User: The target is a thioesterase domain-containing protein from Sphingobium, possibly just one domain of it: MSSNRSPDGLTMLARMADAAAARAAVHIARPVHLAACDRLDIRDIGEGVATLEIWPVRQDERAITLSVFATVHPAGGGARLAASGRFTFATSSHQTREYRP

The starting binder is a nanobody, numbered sequentially along its chain: QVQLQESGGGLVQAGGSLRLSCAASGRTFSIDQMGWFRQAPGKEREFVAAVDWSDGGTYNADSVKGRFTISRDNAKNTVSLQMNSLKPEDTAVYYCAAEADDDDGSAAELYWGQGTQVTVSS

Predicted starting complex, target first:
Amino acid sequence: MSSNRSPDGLTMLARMADAAAARAAVHIARPVHLAACDRLDIRDIGEGVATLEIWPVRQDERAITLSVFATVHPAGGGARLAASGRFTFATSSHQTREYRP
Amino acid sequence: QVQLQESGGGLVQAGGSLRLSCAASGRTFSIDQMGWFRQAPGKEREFVAAVDWSDGGTYNADSVKGRFTISRDNAKNTVSLQMNSLKPEDTAVYYCAAEADDDDGSAAELYWGQGTQVTVSS
Repeated sequence: MSSNRSPDGLTMLARMADAAAARAAVHIARPVHLAACDRLDIRDIGEGVATLEIWPVRQDERAITLSVFATVHPAGGGARLAASGRFTFATSSHQTREYRP
Repeated sequence: QVQLQESGGGLVQAGGSLRLSCAASGRTFSIDQMGWFRQAPGKEREFVAAVDWSDGGTYNADSVKGRFTISRDNAKNTVSLQMNSLKPEDTAVYYCAAEADDDDGSAAELYWGQGTQVTVSS
């Protein structure tokens, strides 16, 4: 148990973030980066095909917030919500540069 | 635990209007957002409009912007969709959806209504 992380949990998070980023790129005409994540909840992913629902929450000229829900459909039936999160993507001009090597 | 009940669907001529309503009921819960999706035969379900329950902000899909208006009644946990200038391509089953936390408050759930048919004839 201790040697194995569920690849489904990390894989699901990456899928949710990638899908949200792709949706954000459609709605904002400038490059964006992930600026915030709120209400991220990853449950027991289990087995089955996962579908993602992306729900725009709010948008202004600089940022968009998207809710993403991952529902797993096991072969034996009974779809269940396996993960959710609220992702905010913003333009680079929204942030002050603070890089230090 | 949360039940969503849609109403207001039906048959209307192109250029006409319909108003859909959806009420959330059930045990104690906190709504984060409510909105509408639609699905035409043979197509994927697509987002239509949503309202954020915290600040009342709304968002509409580009395909319905300027024609559809979503509004809420926060006290009654109800969302409405005013659909104007309807086109045959708006024909679909419209599903109410809600993101809500249950009594435990630890995780959001996504709830769906049964759907209501909207048919726009030319």

Where do they meet?

Model: The site spans target strands carrying E53 to V57, S67, F69, L81, S84 and R86, and loops carrying R39 to D41 and R43. The nanobody engages it with its CDR loops and part of its framework. All structures and changes in binding here come from computation, not experiment.

User: In the binder's CDR3, L110 rests against target E53, W55 and F69. What does L110G do?

Model: Predicted binding is reduced, and the candidate has no reliable docked position. Glycine removes the side chain and loosens the backbone, either of which could be responsible.

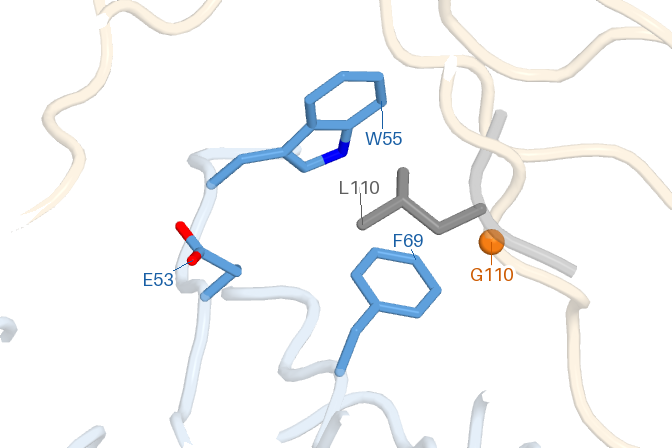
L110G near target E53, W55 and F69, with the old side chain gray, the new residue orange and target residues blue. In every panel, a dashed line is a polar contact in that particular model; the text goes by what most predictions agree on, which may be fewer bonds.

User: A97, also in CDR3, touches target W55. What about A97V?

Model: This mutation reduces predicted binding too, leaving the placement uncertain. There may be no room beside the tryptophan for a branched side chain.

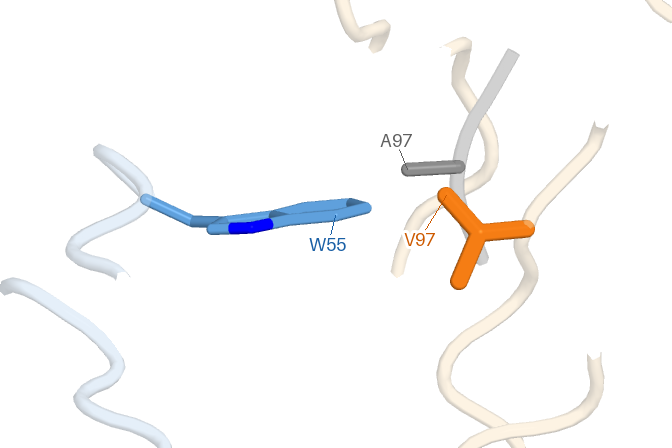
A97V beside target W55.

User: The binder's G57, in CDR2, has no consistent contact with the target. How does G57W fare?

Model: Predicted binding is unchanged. The tryptophan reaches target V57 and R58, but covering this edge of the site apparently adds little.

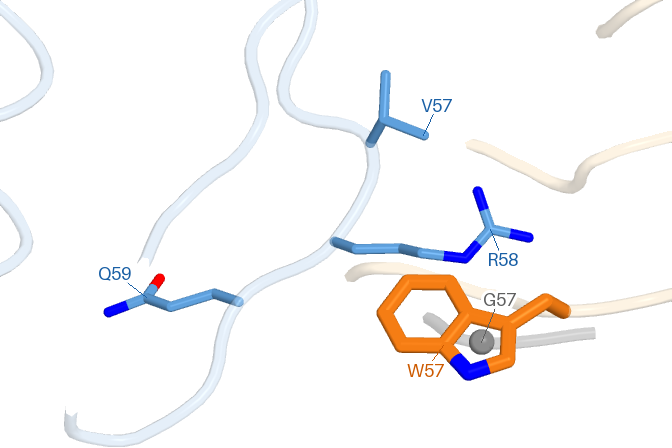
G57W with target V57, R58 and Q59.

User: And G57S, at that same free position?

Model: Again, predicted binding holds level. Serine finds no lasting partner, and binder Y59 loses touch with target Q59. The position seems tolerant, and the starting sequence remains the working design.

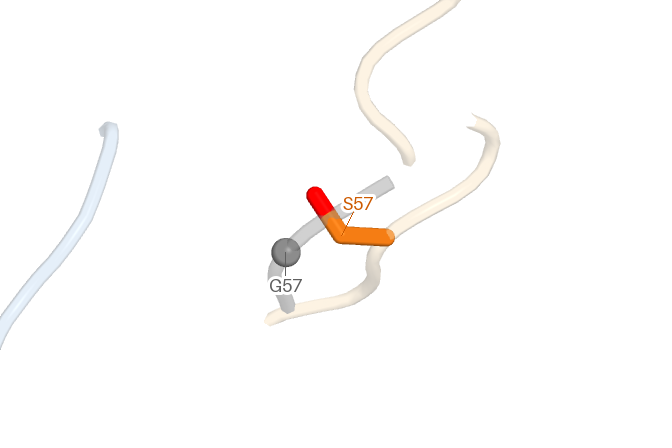
G57S, with no target residue near enough to show.

User: D32 in CDR1 forms a salt bridge with target R39. What happens with D32E?

Model: It leaves predicted binding unchanged. Glutamate keeps the bridge, and the flexible arginine can probably accommodate either length of acid.

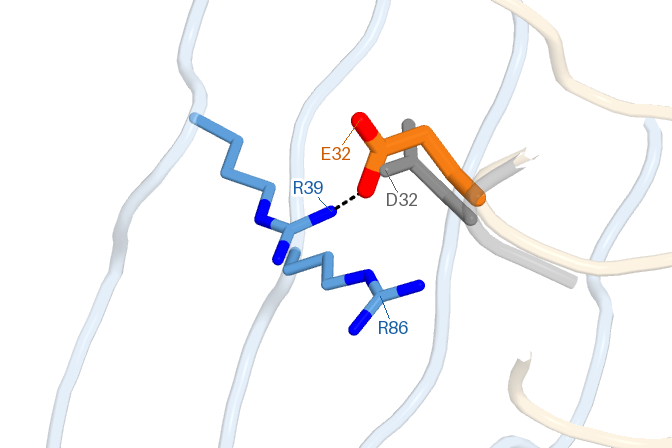
D32E with target R39 and R86.

User: Back to the binder's L110, against target E53, W55 and F69. What about L110F?

Model: Predicted binding is reduced, with no dependable arrangement of the complex. A rigid ring may fit poorly between the target's own aromatic residues.

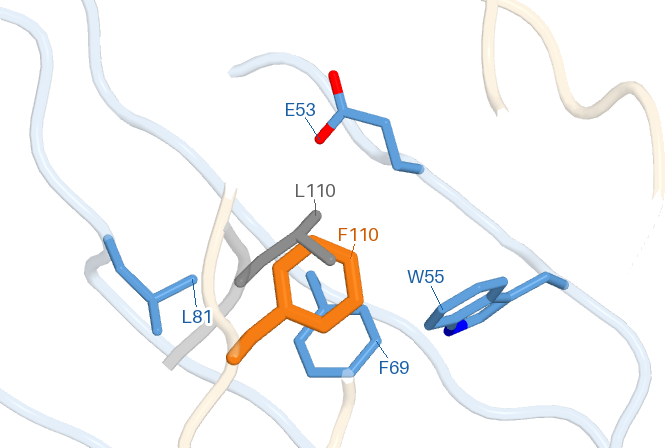
L110F among target E53, W55, F69 and L81.

User: F29 in CDR1 makes no regular contact with the target. What does F29S do?

Model: It improves predicted binding and joins the working design. Serine makes no regular contact either, but CDR3 sits differently: A107 now meets target D41, while A108 meets target F69 and gives up its backbone hydrogen bond to target R43. The effect looks indirect, perhaps through how the loops settle.

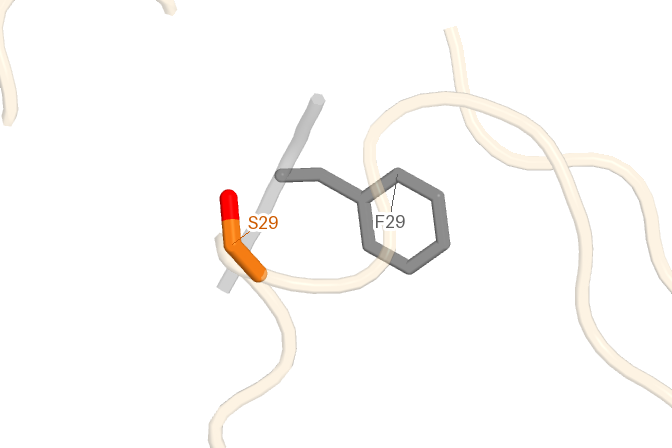
F29S, with the old binder overlaid on the new pose and no target residue near enough to show.

User: Binder D32 now bridges to target R39 and R86. E99, in CDR3, lies against target W55 and F69, hydrogen bonds to W55 and S67, and bridges to R86. What about D32E with E99Q?

Model: Predicted binding is greatly improved, and both mutations enter the working design. E32 keeps both salt bridges. Q99 stays against the aromatic rings and hydrogen bonds to target S67 and R86, though no longer to W55. A neutral amide may be cheaper to bury than a charge, but this candidate cannot separate the two mutations.

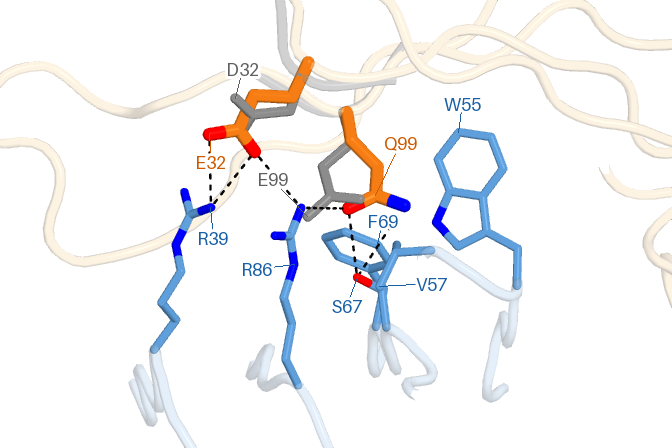
E99Q and D32E with target R39, W55, V57, S67, F69 and R86.

User: Binder A97 still touches target W55. How does A97L do?

Model: There is a large reduction in predicted binding. Leucine touches the same tryptophan and gains no new partner. As with valine, crowding is the likely cause.

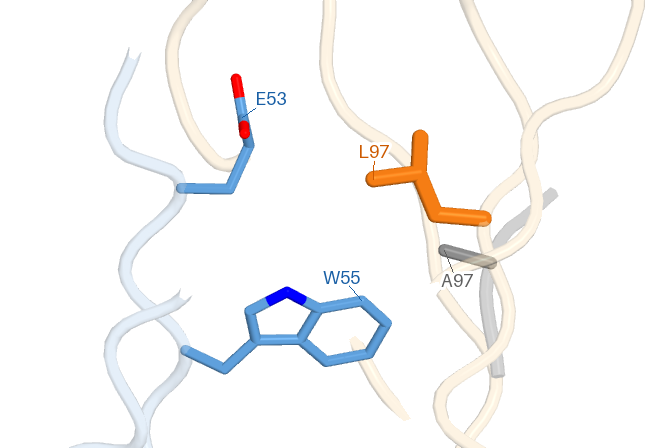
A97L with target E53 and W55.

User: Y59 in CDR2 lies along target P56, V57, R58 and Q59, hydrogen bonding to the backbone of V57. What if Y59S is combined with A97R, replacing the alanine against target W55?

Model: Predicted binding is sharply reduced. S59 touches target P56 and R58 and bonds to the P56 backbone, while R97 touches target W55 and bridges to E53. Binder D52 gains contact with target V57 and a bridge to R86, and binder D55 bridges to R58.

However, binder E32, Q99 and D101 lose their links to target R86, S67 and R39, respectively. Bulk at position 97 is the suspect, given the earlier candidates, though the pair alone cannot establish that.

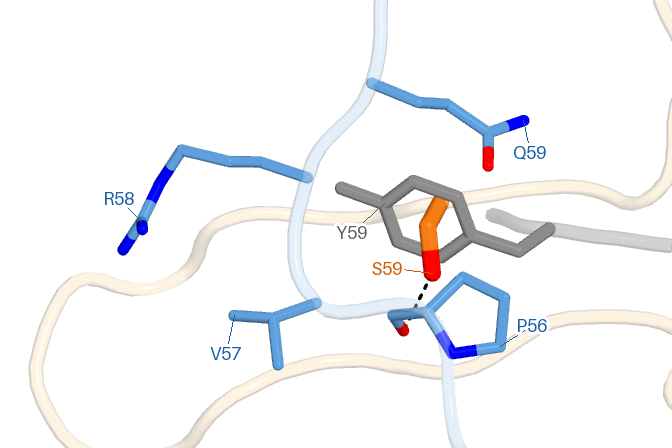
Y59S with target P56, V57, R58 and Q59.

User: In the working design, L110 contacts target W55 and F69. What about L110S?

Model: Predicted binding is unchanged, so leucine stays. Serine keeps only the F69 contact, suggesting that a large hydrophobic group is not essential here. Glycine may have differed because of its flexibility, or because the earlier design depended more on this position.

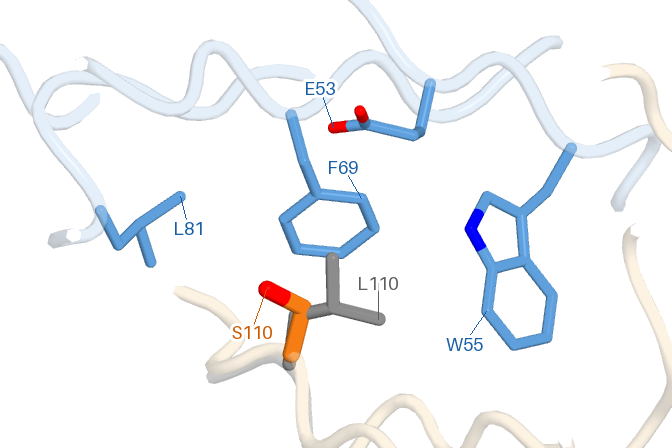
L110S with target E53, W55, F69 and L81.

User: What does Y59S do alone, replacing the binder's tyrosine along target P56 to Q59?

Model: Predicted binding is improved, and the working design takes the mutation. Serine only grazes target P56, but binder Q33 gains a hydrogen bond to the backbone of target V57, the tyrosine's former partner. Removing the ring may let CDR1 settle closer. This also points to A97R as the harmful half of the previous pair.

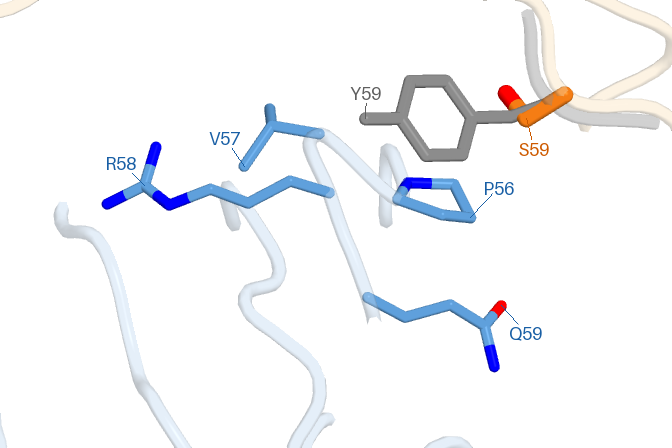
Y59S beside target P56, V57, R58 and Q59.

User: Binder E32 bridges to target R39 and R86. What happens on reverting it with E32D?

Model: The reversal leaves predicted binding unchanged, and E32 is retained. Aspartate makes both bridges, and binder S59 picks up a hydrogen bond to the backbone of target P56. Since the two acids perform alike in either direction, E99Q most likely supplied the earlier large gain.

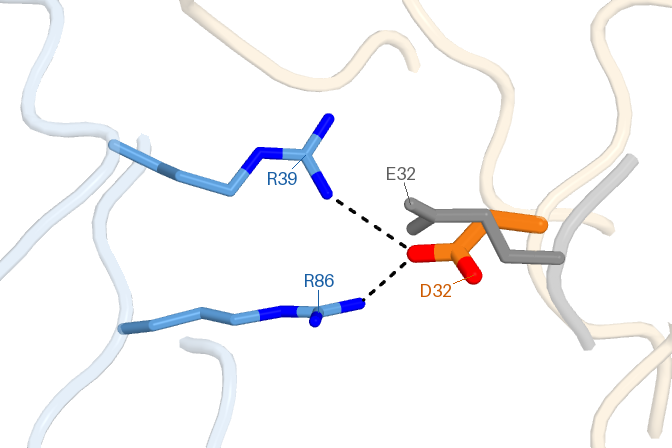
E32D with target R39 and R86.

User: Q33 in CDR1 lies against target W55 and V57, hydrogen bonding to W55 and to the V57 backbone. What about Q33T?

Model: That greatly reduces predicted binding. Threonine still touches W55 but makes neither hydrogen bond, and binder A107 loses its backbone bond to target R39. Glutamine's reach and amide group both seem important.

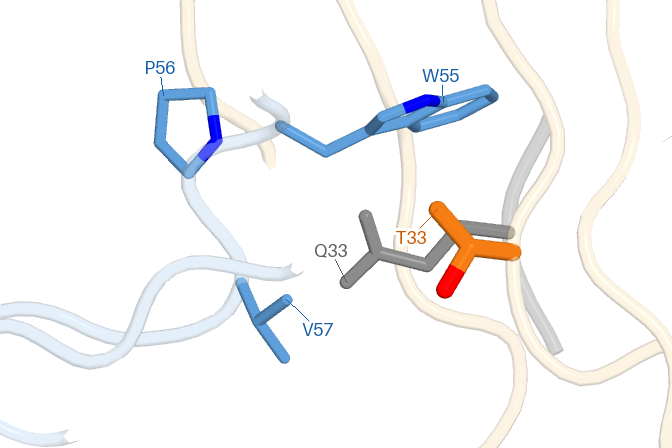
Q33T with target W55, P56 and V57.

User: A107 in CDR3 has that backbone bond to target R39 and touches D41. How does A107M fare?

Model: Predicted binding is reduced. Methionine keeps the D41 contact, but the bond to R39 disappears. The longer side chain may hold the backbone away from the target loop.

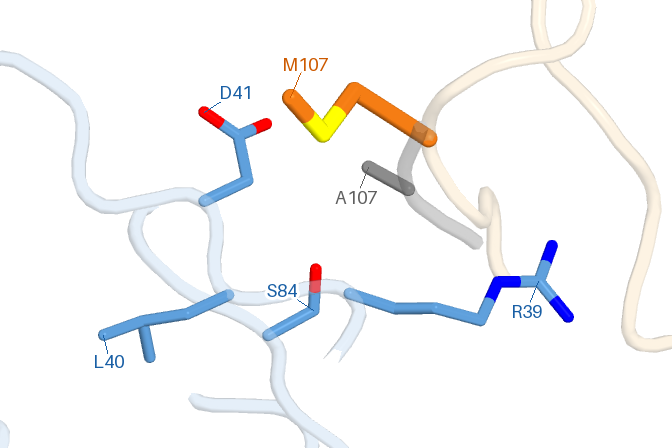
A107M with target R39, L40, D41 and S84.

User: Nearby in CDR3, G105 just brushes target R39. What about G105P together with A107L, replacing the alanine that meets target R39 and D41?

Model: Together they reduce predicted binding. Proline has no lasting target contact, and leucine touches D41 without the bond to R39. Binder A108 leaves target F69, although binder S59 gains a bond to the backbone of target P56. The leucine resembles methionine in its contacts, but a loop stiffened by proline could also contribute.

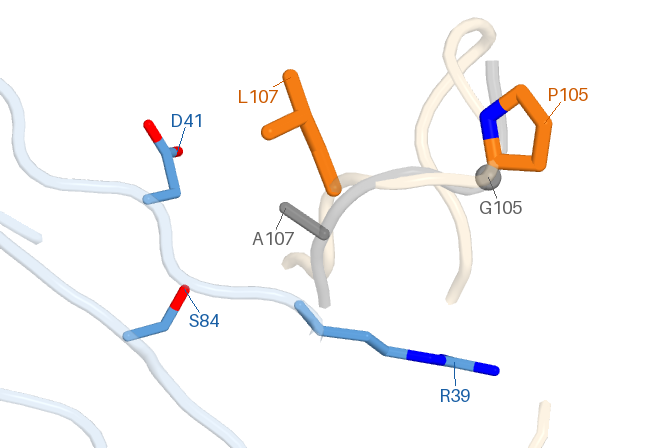
A107L and G105P with target R39, D41 and S84.

User: Binder L110 still sits against target W55 and F69. What does L110H do?

Model: Predicted binding is reduced. Histidine touches both rings and hydrogen bonds to W55, while binder Q33 loses its own bond to that residue. Histidine may be displacing a better partner, and, like phenylalanine, its ring may fit awkwardly.

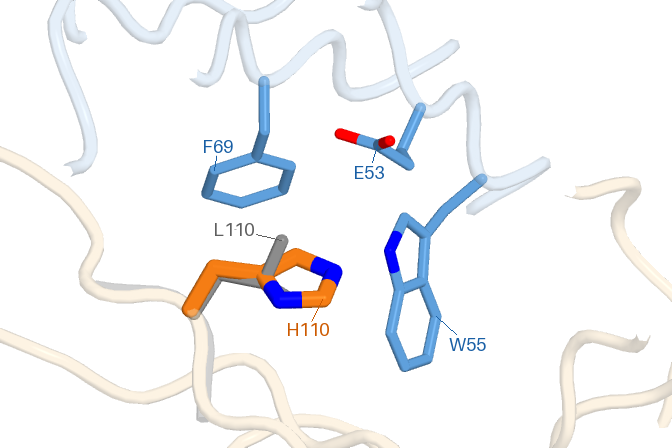
L110H with target E53, W55 and F69.

User: Which design is best overall?

Model: The working design with F29S, D32E, Y59S and E99Q has a confidently modelled interface and greatly improved predicted binding over the start: QVQLQESGGGLVQAGGSLRLSCAASGRTSSIEQMGWFRQAPGKEREFVAAVDWSDGGTSNADSVKGRFTISRDNAKNTVSLQMNSLKPEDTAVYYCAAQADDDDGSAAELYWGQGTQVTVSS

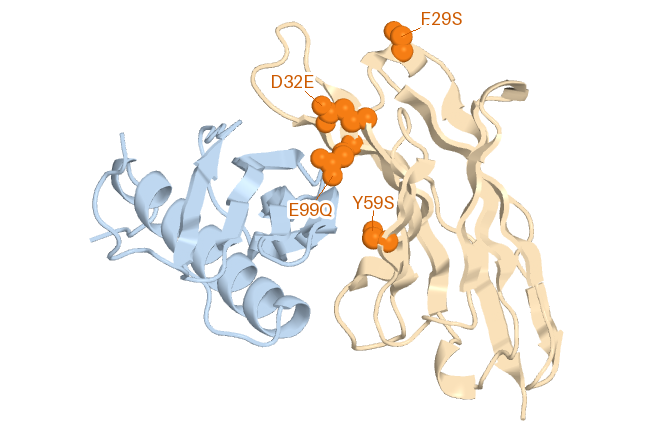
The final complex, with the target pale blue, the binder pale orange and side chains that differ from the start as orange spheres.

User: What does this target want from a binder?

Model: The predictions favor a close fit around target W55 and F69. Binder F37, F47, A50, A97 and L110 surround the tryptophan, with W112 against neighboring target E53. Glutamine is preferred over threonine at binder position 33, where it bonds to target W55 and the V57 backbone. It also appears better than glutamate at binder position 99, where it lies against both rings and bonds to target S67 and R86.

Around this center, acids pair with the target's arginines: either aspartate or glutamate at binder position 32 with R39 and R86, D101 with R39, and E109 with R43. Binder A107 and A108 offer backbone hydrogen bonds to target R39 and S84. Serine is favored over the original aromatic residues at binder positions 29 and 59, apparently for indirect reasons.

The predictions argue against enlarging the binder's A97 or A107, shortening Q33, or placing glycine or a ring at position 110, where leucine or serine serves. Extra contacts, whether from tryptophan at binder position 57 or arginine at 97, do not by themselves improve predicted binding.